User: The target is 5-formyltetrahydrofolate cyclo-ligase from Alphaproteobacteria.

Target sequence: MTAAPTAIADLKEALREQALGRRAALPPTRRIEAGLALAEAAEVLDIVPGAVVSGFWPIRDEIDPRPLMARLQQAGHQLCLPVVRKPHMIFRRLDRETRLVPAGFGTVEPEEASPELRPDVLLVPLAAFDRRGGRLGYGKGHYDTAIAALERLGPVRRIGLAFSVQEVDHVPTEPHDQPLEAILTEAGYRRFDTSVDT

Starting minibinder sequence: MDEEELKKLEMFFLYAFFPKADLASESDIKEFKKRMKEFKKKVKKASKIDDPDEREEKKFEDFVELWNFLWKNFFPR

A model of the two together, with the target as the first chain:
């Protein structure tokens, strides 16, 4: 009954497959509607005026954050997108004049001339999440590493974007894992640990 | 992508770039609809490509071109 010596890794992989399978089963029209629903919630995120927000370009069946990103830019936020460089992830500005270029694996990034920004808020893609703010990524650790680096410079908000079907009962956590502070799905917005001290 | 999905995608972008429709210029909406019509034709053409890798690459390229145009031309600053 207990798993093999790599039990946490095997559990994480099984959970990824489960949650991504549920996501892949969603009809395309439901995926489009969910992306629109995220945009409707832009004000609920309560992002400080002028804060820099990192979005992402959705790959495969990920929930599409781009309508939400457009609303946040209209509200006065600078946007940026991640760029994987070396062992690190940086963020380059995305503005009206920024050309997006292919970056492999069905993703894009801002052209190299676009300046680097430091995001105050990360919109984070994920494979699975739980009710405590546990997040399961795709196994590369890019966001965990990026969050750790950003937090050395100051606080960064971590808002997961996902479909509601990607919720699981429990995400196993390891010391390097960076939890979410909130999750936004087509079903609504939830902050984690919001009742502490207030 | 079928006709219903293309319609929802058009509404997706319309909502994203013109959320206050009463403030949008008629010429901007007209240009948007023209570009969406052109994109829909590209989707149909790309769907007829036999090689699945080439088909998906063309769809991706066409979508990125559409996004770059919409972002540059219709996103208020």
């Amino acid at each position: 009954m207990t798993a093999a010596p790599t039990a946490i890794a095997d559990l994480k992989e099984a959970l990824r497959e489960q949650a991504l399978g549920r996501r892949a089963a969603l009809p395309p029209t439901r995926r489009i509607e969910a992306g629109l629903a995220l945009a409707e919630a832009a004000e609920v995120l309560d992002i400080v005026p002028g804060a820099v927000v990192s979005g992402f370009w959705p790959i495969r069946d990920e929930i599409d954050p781009r309508p939400l990103m457009a609303r946040l830019q209209q509200a006065g936020h600078q946007l940026c997108l991640p760029v994987v460089r070396k062992p690190h992830m940086i963020f380059r500005r995305l503005d009206r004049e920024t050309r997006l270029v292919p970056a492999g694996f069905g993703t894009v990034e801002p052209e190299e001339a676009s300046p680097e920004l430091r995001p105050d808020v990360l919109l984070v893609p994920l494979a699975a999440f739980d009710r405590r703010g546990g997040r399961l990524g795709y196994g590369k650790g890019h966001y965990d590493t990026a969050i750790a680096a950003l937090e050395r410079l100051g606080p960064v908000r971590r808002i997961g974007l996902a479909f509601s079907v990607q919720e699981v009962d429990h995400v196993p956590t390891e010391p390097h894992d960076q939890p979410l502070e909130a999750i936004l799905t087509e079903a609504g917005y939830r902050r984690f640990d919001t009742s502490v001290d207030t | 992508m079928d006709e219903e999905e293309l319609k929802k995608l058009e509404m997706f972008f319309l909502y994203a770039f013109f959320p206050k429709a009463d403030l949008a210029s008629e010429s901007d909406i007209k240009e948007f609809k023209k570009r969406m019509k052109e994109f829909k034709k590209k989707v149909k053409k790309a769907s007829k490509i036999d090689d699945p890798d080439e088909r998906e690459e063309k769809k991706f390229e066409d979508f990125v071109e559409l996004w770059n145009f919409l972002w540059k031309n219709f996103f208020p600053r």

Expert: All structures and effects discussed here are computed predictions, not experimental measurements.

User: The first substitution is K72R, in the binder's third helix. The starting design has no reliable pose on the target, so Lys72 has no known partners. Does K72R make it a better binder in the predictions?

Expert: No, it's about the same. Arginine keeps the positive charge, and the binder still has no settled placement. The starting design remains the reference.

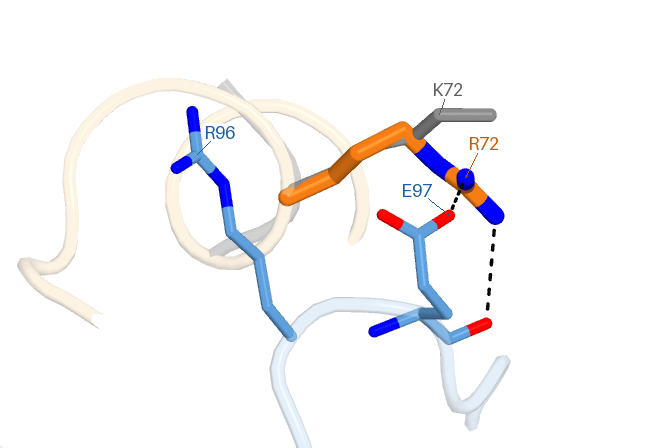
K72R beside the target's Arg96 and Glu97, with the old side chain in gray, the new one in orange and target residues in blue. Only one of the repeated predictions is pictured each time, with dashes for its possible hydrogen bonds; the text follows the consensus of the predictions, so the two can differ.

User: Next door is the binder's Asn73, also without assignable contacts. Would N73G be a predicted gain or loss for binding?

Expert: A loss, and the pose stays uncertain. Glycine makes a backbone more flexible, so it may loosen the third helix.

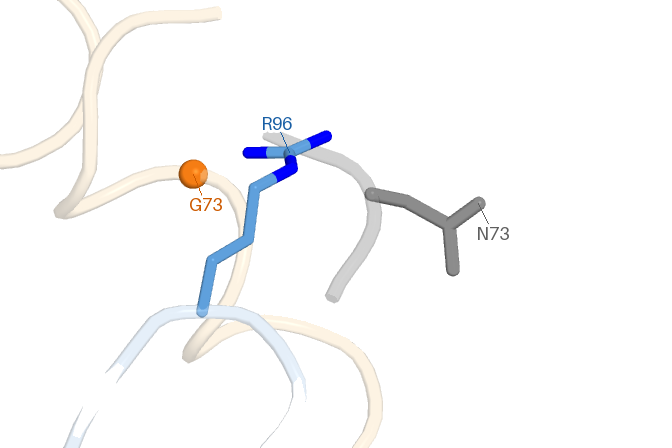
N73G near the target's Arg96, with the old binder laid onto the new pose.

User: Ala16 sits in the binder's first helix, its partners unknown. Is the A16R variant expected to bind more tightly than the reference?

Expert: No, less tightly. No trustworthy pose emerges to explain it, though a long, positively charged side chain may be hard to accommodate here.

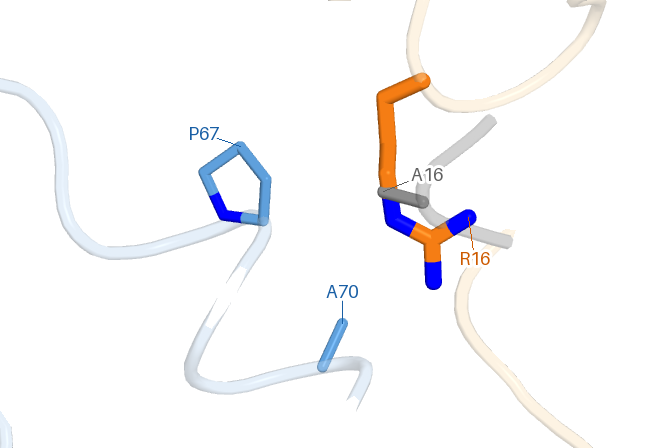
A16R with the target's Pro67 and Ala70.

User: One turn earlier in that helix is Phe12, likewise unplaced. Does F12M improve the binder's predicted binding?

Expert: No, it makes little difference. Met12 does have identifiable contacts, resting against the target's Ile32, Leu36 and Pro67. That nonpolar patch plausibly suits methionine, but with no clear gain, Phe12 stays.

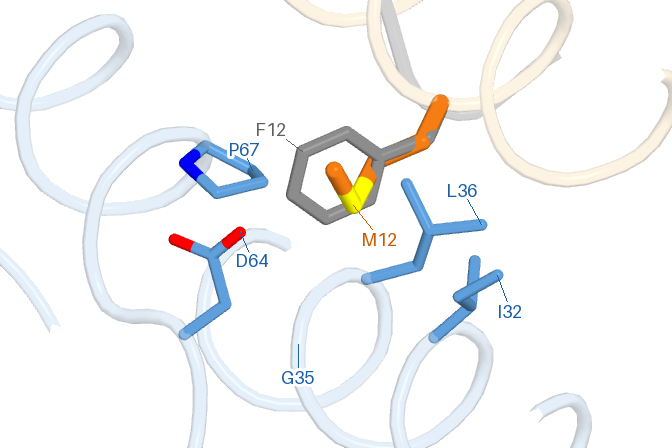
F12M among the target's Ile32, Gly35, Leu36, Asp64 and Pro67.

User: What about R77K, at the binder's C-terminus, where no contacts can be given for the arginine? Is that a gain or a loss in the model?

Expert: Neither one. Lys77 lies against the target's Arg96. Both lysine and arginine are long and positive, which may be why the exchange matters little. It isn't kept.

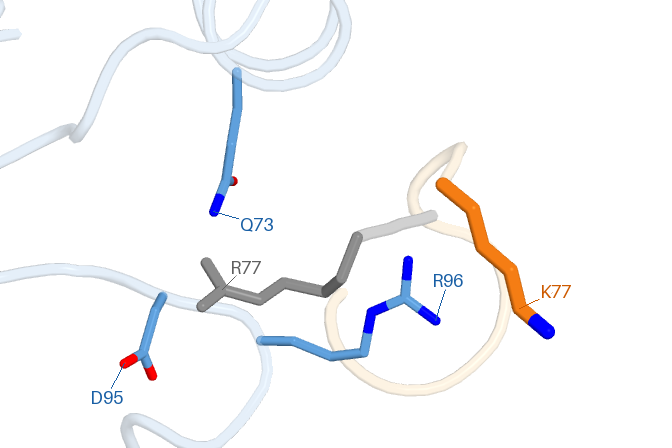
R77K with the target's Gln73, Asp95 and Arg96.

User: Back to the binder's Asn73, still without defined partners. Is N73P predicted to hold the target more tightly than the reference does?

Expert: No, less tightly, and again without a dependable pose. Proline lacks the backbone NH that helical hydrogen bonding needs. Since glycine and proline both fare worse, the likely common cause is a disturbed end to the third helix.

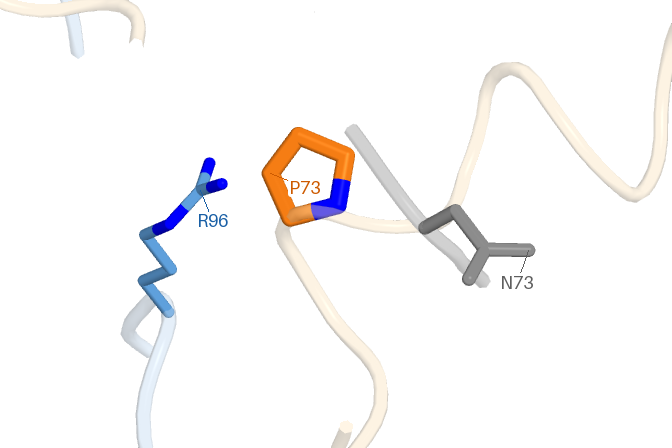
N73P near the target's Arg96, with the old binder superimposed on the new pose.

User: N68K puts a lysine in the binder's third helix, replacing an asparagine whose contacts are undetermined. Does the model make this a better binder?

Expert: No, a worse one. The placement remains unresolved, so the cause is unclear. Lysine is longer, carries a charge and cannot accept hydrogen bonds as asparagine's amide does, and any of those differences could matter.

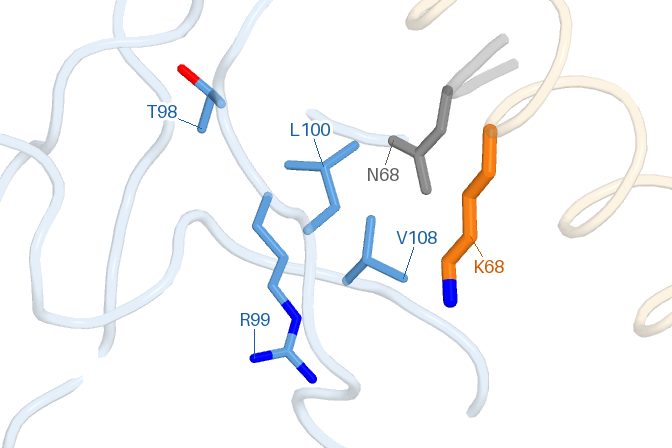
N68K with the target's Thr98, Arg99, Leu100 and Val108.

User: Phe75 is in the binder's C-terminal loop, with no established contacts. Would F75E be a computed gain or loss?

Expert: Neither. Trading an aromatic ring for an acid is a big chemical change, yet the binder still finds no convincing position, and there are no contacts to interpret. Phe75 stays in the reference.

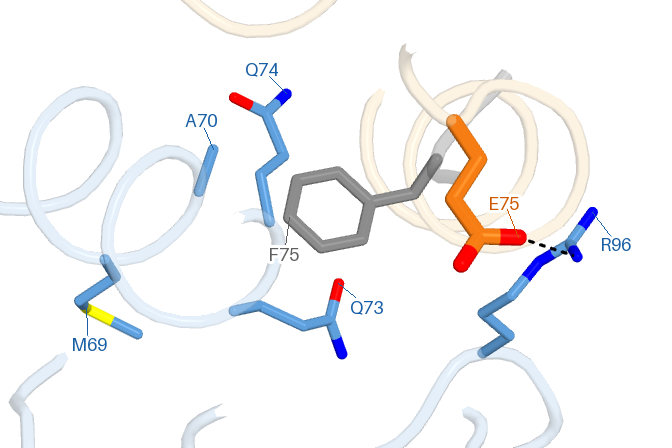
F75E with the target's Met69, Ala70, Gln73, Gln74 and Arg96.

User: F12Y adds a hydroxyl to the binder's Phe12, which remains unplaced in the reference. Should this variant bind more tightly, according to the predictions?

Expert: No, about as tightly, and its pose is uncertain too. Phenylalanine, methionine and tyrosine all perform similarly, suggesting that the choice among these large side chains isn't what limits this design.

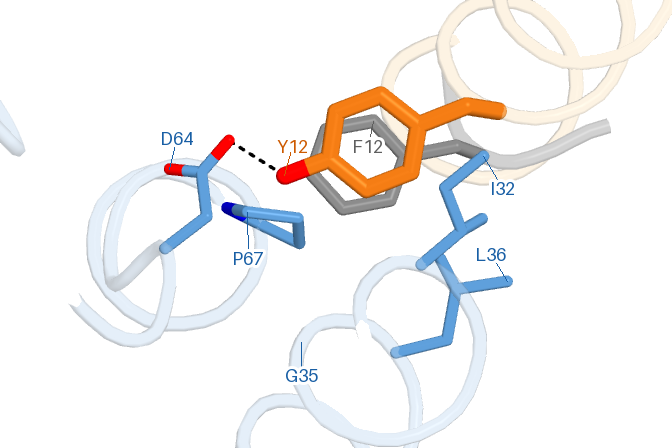
F12Y among the target's Ile32, Gly35, Leu36, Asp64 and Pro67.

User: K72E reverses the charge of the binder's Lys72, whose partners are still unknown. Is the result predicted to be a better binder?

Expert: No, a worse one, with no firm pose. Arginine is tolerated here and glutamate isn't, so the position probably prefers a positive charge. The starting design is still the reference.

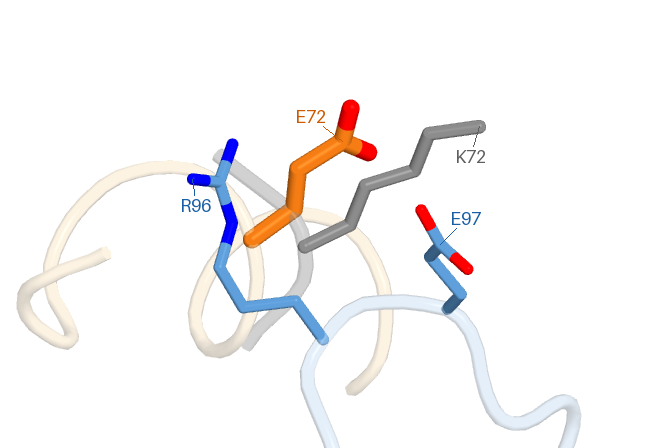
K72E beside the target's Arg96 and Glu97.

User: Lys8, in the binder's first helix, also has no contacts to go on. Would K8H be a gain or a loss for predicted binding?

Expert: A large gain. The binder now takes a defined pose, with His8 against the target's Thr29 and Ile32. A compact, mostly neutral ring may sit on that helical surface more comfortably than a flexible, charged lysine, although these contacts alone hardly explain so big an effect. The K8H design becomes the reference.

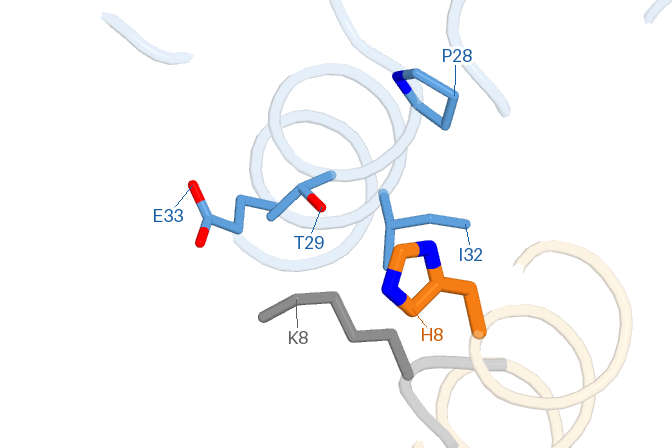
K8H with the target's Pro28, Thr29, Ile32 and Glu33.

User: In this reference, the binder's Pro19, in the loop after the first helix, leans on the target's Arg71. Is the P19E variant expected to bind more tightly?

Expert: No, less tightly. Glutamate might seem a natural partner for arginine, but Glu19 makes no lasting contact with the target. The binder's tail shifts too: Phe75 leaves the target's Asp95 and Arg96 for Ala70, Pro76 loses Ala70, and Arg77 meets Arg96. Proline probably helps both by touching Arg71 and by stiffening its loop, so it stays.

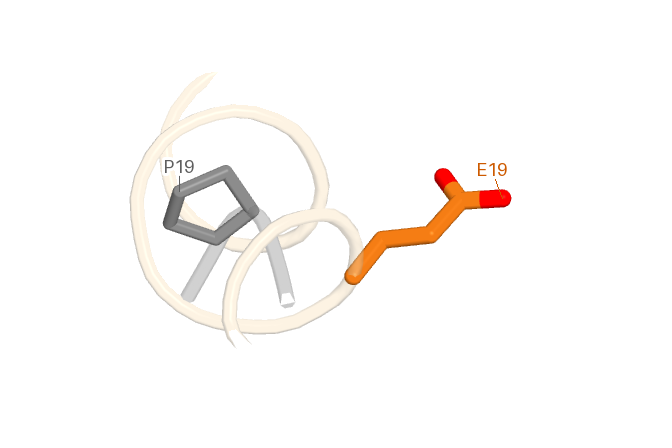
P19E, with the old binder laid onto the new pose and no target residue close enough to draw.

User: The binder's Pro76 rests on the target's Ala70, Gln73 and Gln74. Does P76D make a better binder in the model?

Expert: No, a far worse one. The design no longer has a reliable pose at all. In this reference, the tail may depend on proline's rigidity and its fit against that target helix, neither of which aspartate reproduces.

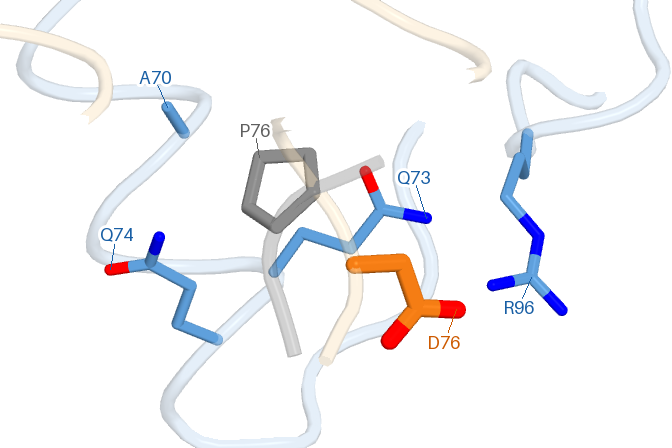
P76D with the target's Ala70, Gln73, Gln74 and Arg96.

User: Glu65, in the binder's third helix, doesn't consistently touch the target. Would E65H be a predicted gain or loss?

Expert: A large loss. His65 makes no persistent contact either, but others change: the binder's His8 loses the target's Thr29, Phe63 loses Arg66, and Phe75 loses Asp95 while gaining Ala70. The effect seems indirect. Glutamate may stabilize the helix or offer longer-range attraction to the target's nearby Arg99, but the contacts don't settle it. K8H remains the only substitution kept.

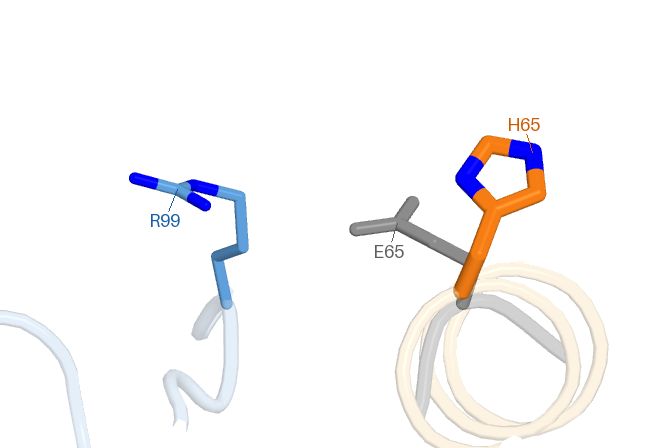
E65H near the target's Arg99.

User: The binder's Phe75 now touches the target's Gln73, Asp95 and Arg96. Is the F75V variant predicted to bind more tightly than the reference?

Expert: Yes, more tightly. Val75 sits against the target's Ala70 and Gln73. The binder's Trp71 gives up Asp95 and reaches Met69 and Ala70, and the backbone of Ala16 gains a hydrogen bond to the target's Arg71. Meanwhile, His8 loses Thr29 and Pro76 loses Ala70.

A smaller nonpolar side chain may let the tail and tryptophan settle closer to the target helix. Glutamate brings no benefit here, but that comparison is in the unplaced starting design. F75V joins K8H in the reference.

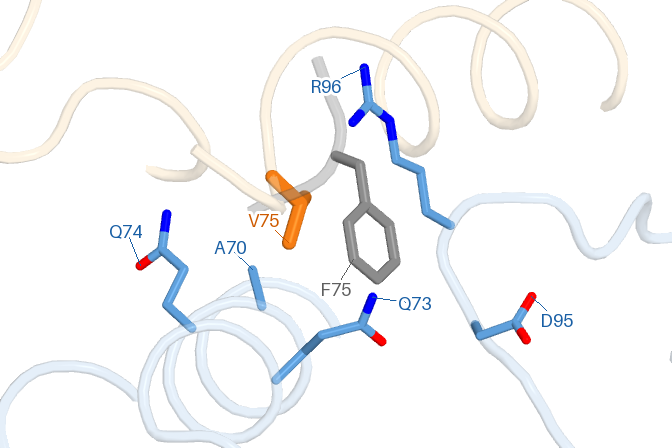
F75V with the target's Ala70, Gln73, Gln74, Asp95 and Arg96.

User: The binder's Ala16 touches the target's Pro67, besides making that backbone hydrogen bond to Arg71. Does A16M make a better binder, as modelled?

Expert: Yes, it does. Met16 lies against the target's Arg66 and Pro67, and the hydrogen bond to Arg71 is gone. The binder's Val75 gains both packing and a backbone hydrogen bond with Arg96, while Phe63 loses Arg66 and Trp71 loses Met69 and Gln73.

Methionine probably covers the proline ring and the hydrocarbon part of Arg66 without adding charge. That would also fit the loss with A16R in the starting design, which would bring a positive charge close to the target's arginines. A16M is carried forward.

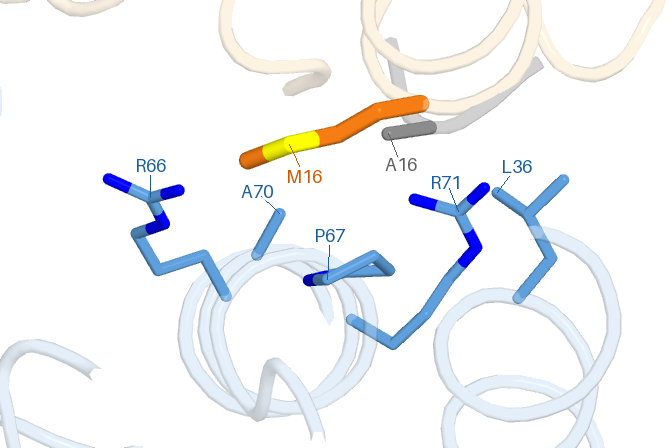
A16M with the target's Leu36, Arg66, Pro67, Ala70 and Arg71.

User: With Val75 and Met16 in place, the binder's Pro76 touches only the target's Gln74. Would P76D be a predicted gain or loss here?

Expert: Neither one. Asp76 hydrogen-bonds to the target's Gln73 and lies against Arg96, forming a salt bridge. The binder's Trp71 and Val75 both gain Gln73, Val75's backbone hydrogen bond switches from Arg96 to Gln74, and Phe60 loses the target's Trp57.

The gains and losses seem to cancel, so Pro76 stays. The same substitution is very costly before F75V and A16M, which suggests that the improved interface relies less on this proline.

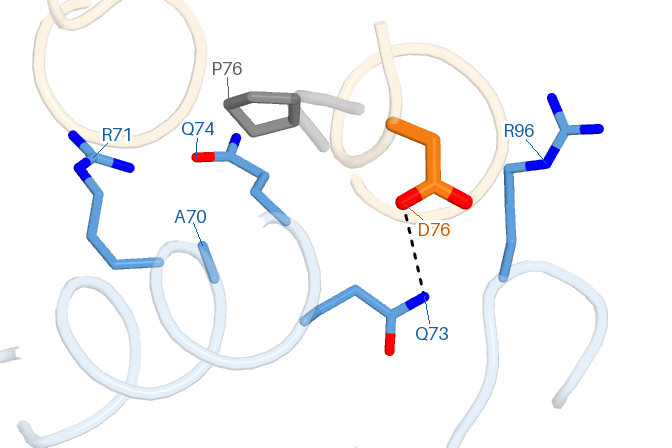
P76D with the target's Ala70, Arg71, Gln73, Gln74 and Arg96.

User: Which design is best overall?

Expert: The one carrying K8H, A16M and F75V. It is predicted to bind far better than the start, and its modelled interface is confident.

Final sequence: MDEEELKHLEMFFLYMFFPKADLASESDIKEFKKRMKEFKKKVKKASKIDDPDEREEKKFEDFVELWNFLWKNFVPR

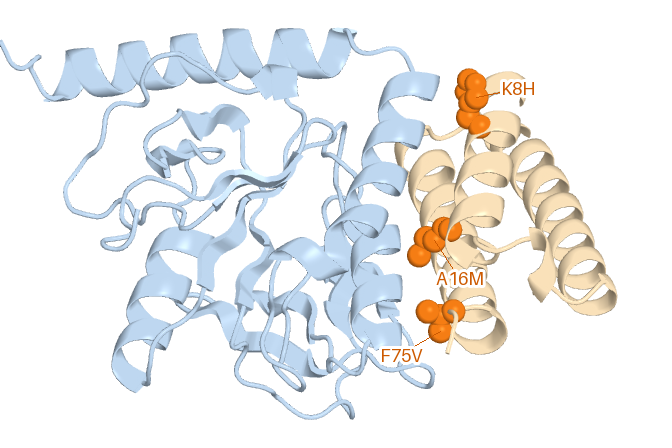
The whole final complex, with the target in pale blue, the binder in pale orange and side chains that differ from the start as orange spheres.

User: What does this target want from a binder?

Expert: The predictions favor largely uncharged side chains along the binder's first helix: histidine at 8 against the target's Pro28 and Ile32, a large residue such as Phe12 over Ile32, Leu36, Asp64 and Pro67, and methionine at 16 against Arg66 and Pro67. Tyr15 adds contact with Leu36, and Pro19 with Arg71.

The binder's third helix supplies a broad hydrophobic face. Phe60, Phe63, Val64 and Trp67 together cover the target's Trp57, Leu100, Pro102 and Val108, while Trp71 meets Ala70, Leu79, Leu94 and Arg96 and hydrogen-bonds to the backbone of Asp95. These positions are never substituted, so their importance is inferred from the structure alone.

Beside that face, the predictions favor the binder's Asn68, which hydrogen-bonds to the backbone of the target's Leu100, and a positive residue at 72, where lysine pairs with Glu97. In the tail, they favor a small nonpolar residue at 75, against Ala70 and Arg96, with proline the safer choice at 76.

They disfavor arginine at 16, lysine at 68, glutamate at 19 or 72, and glycine or proline at 73, though most of that evidence comes from designs without a reliable pose. They also warn against histidine in place of Glu65, even though that position makes no steady contact with the target.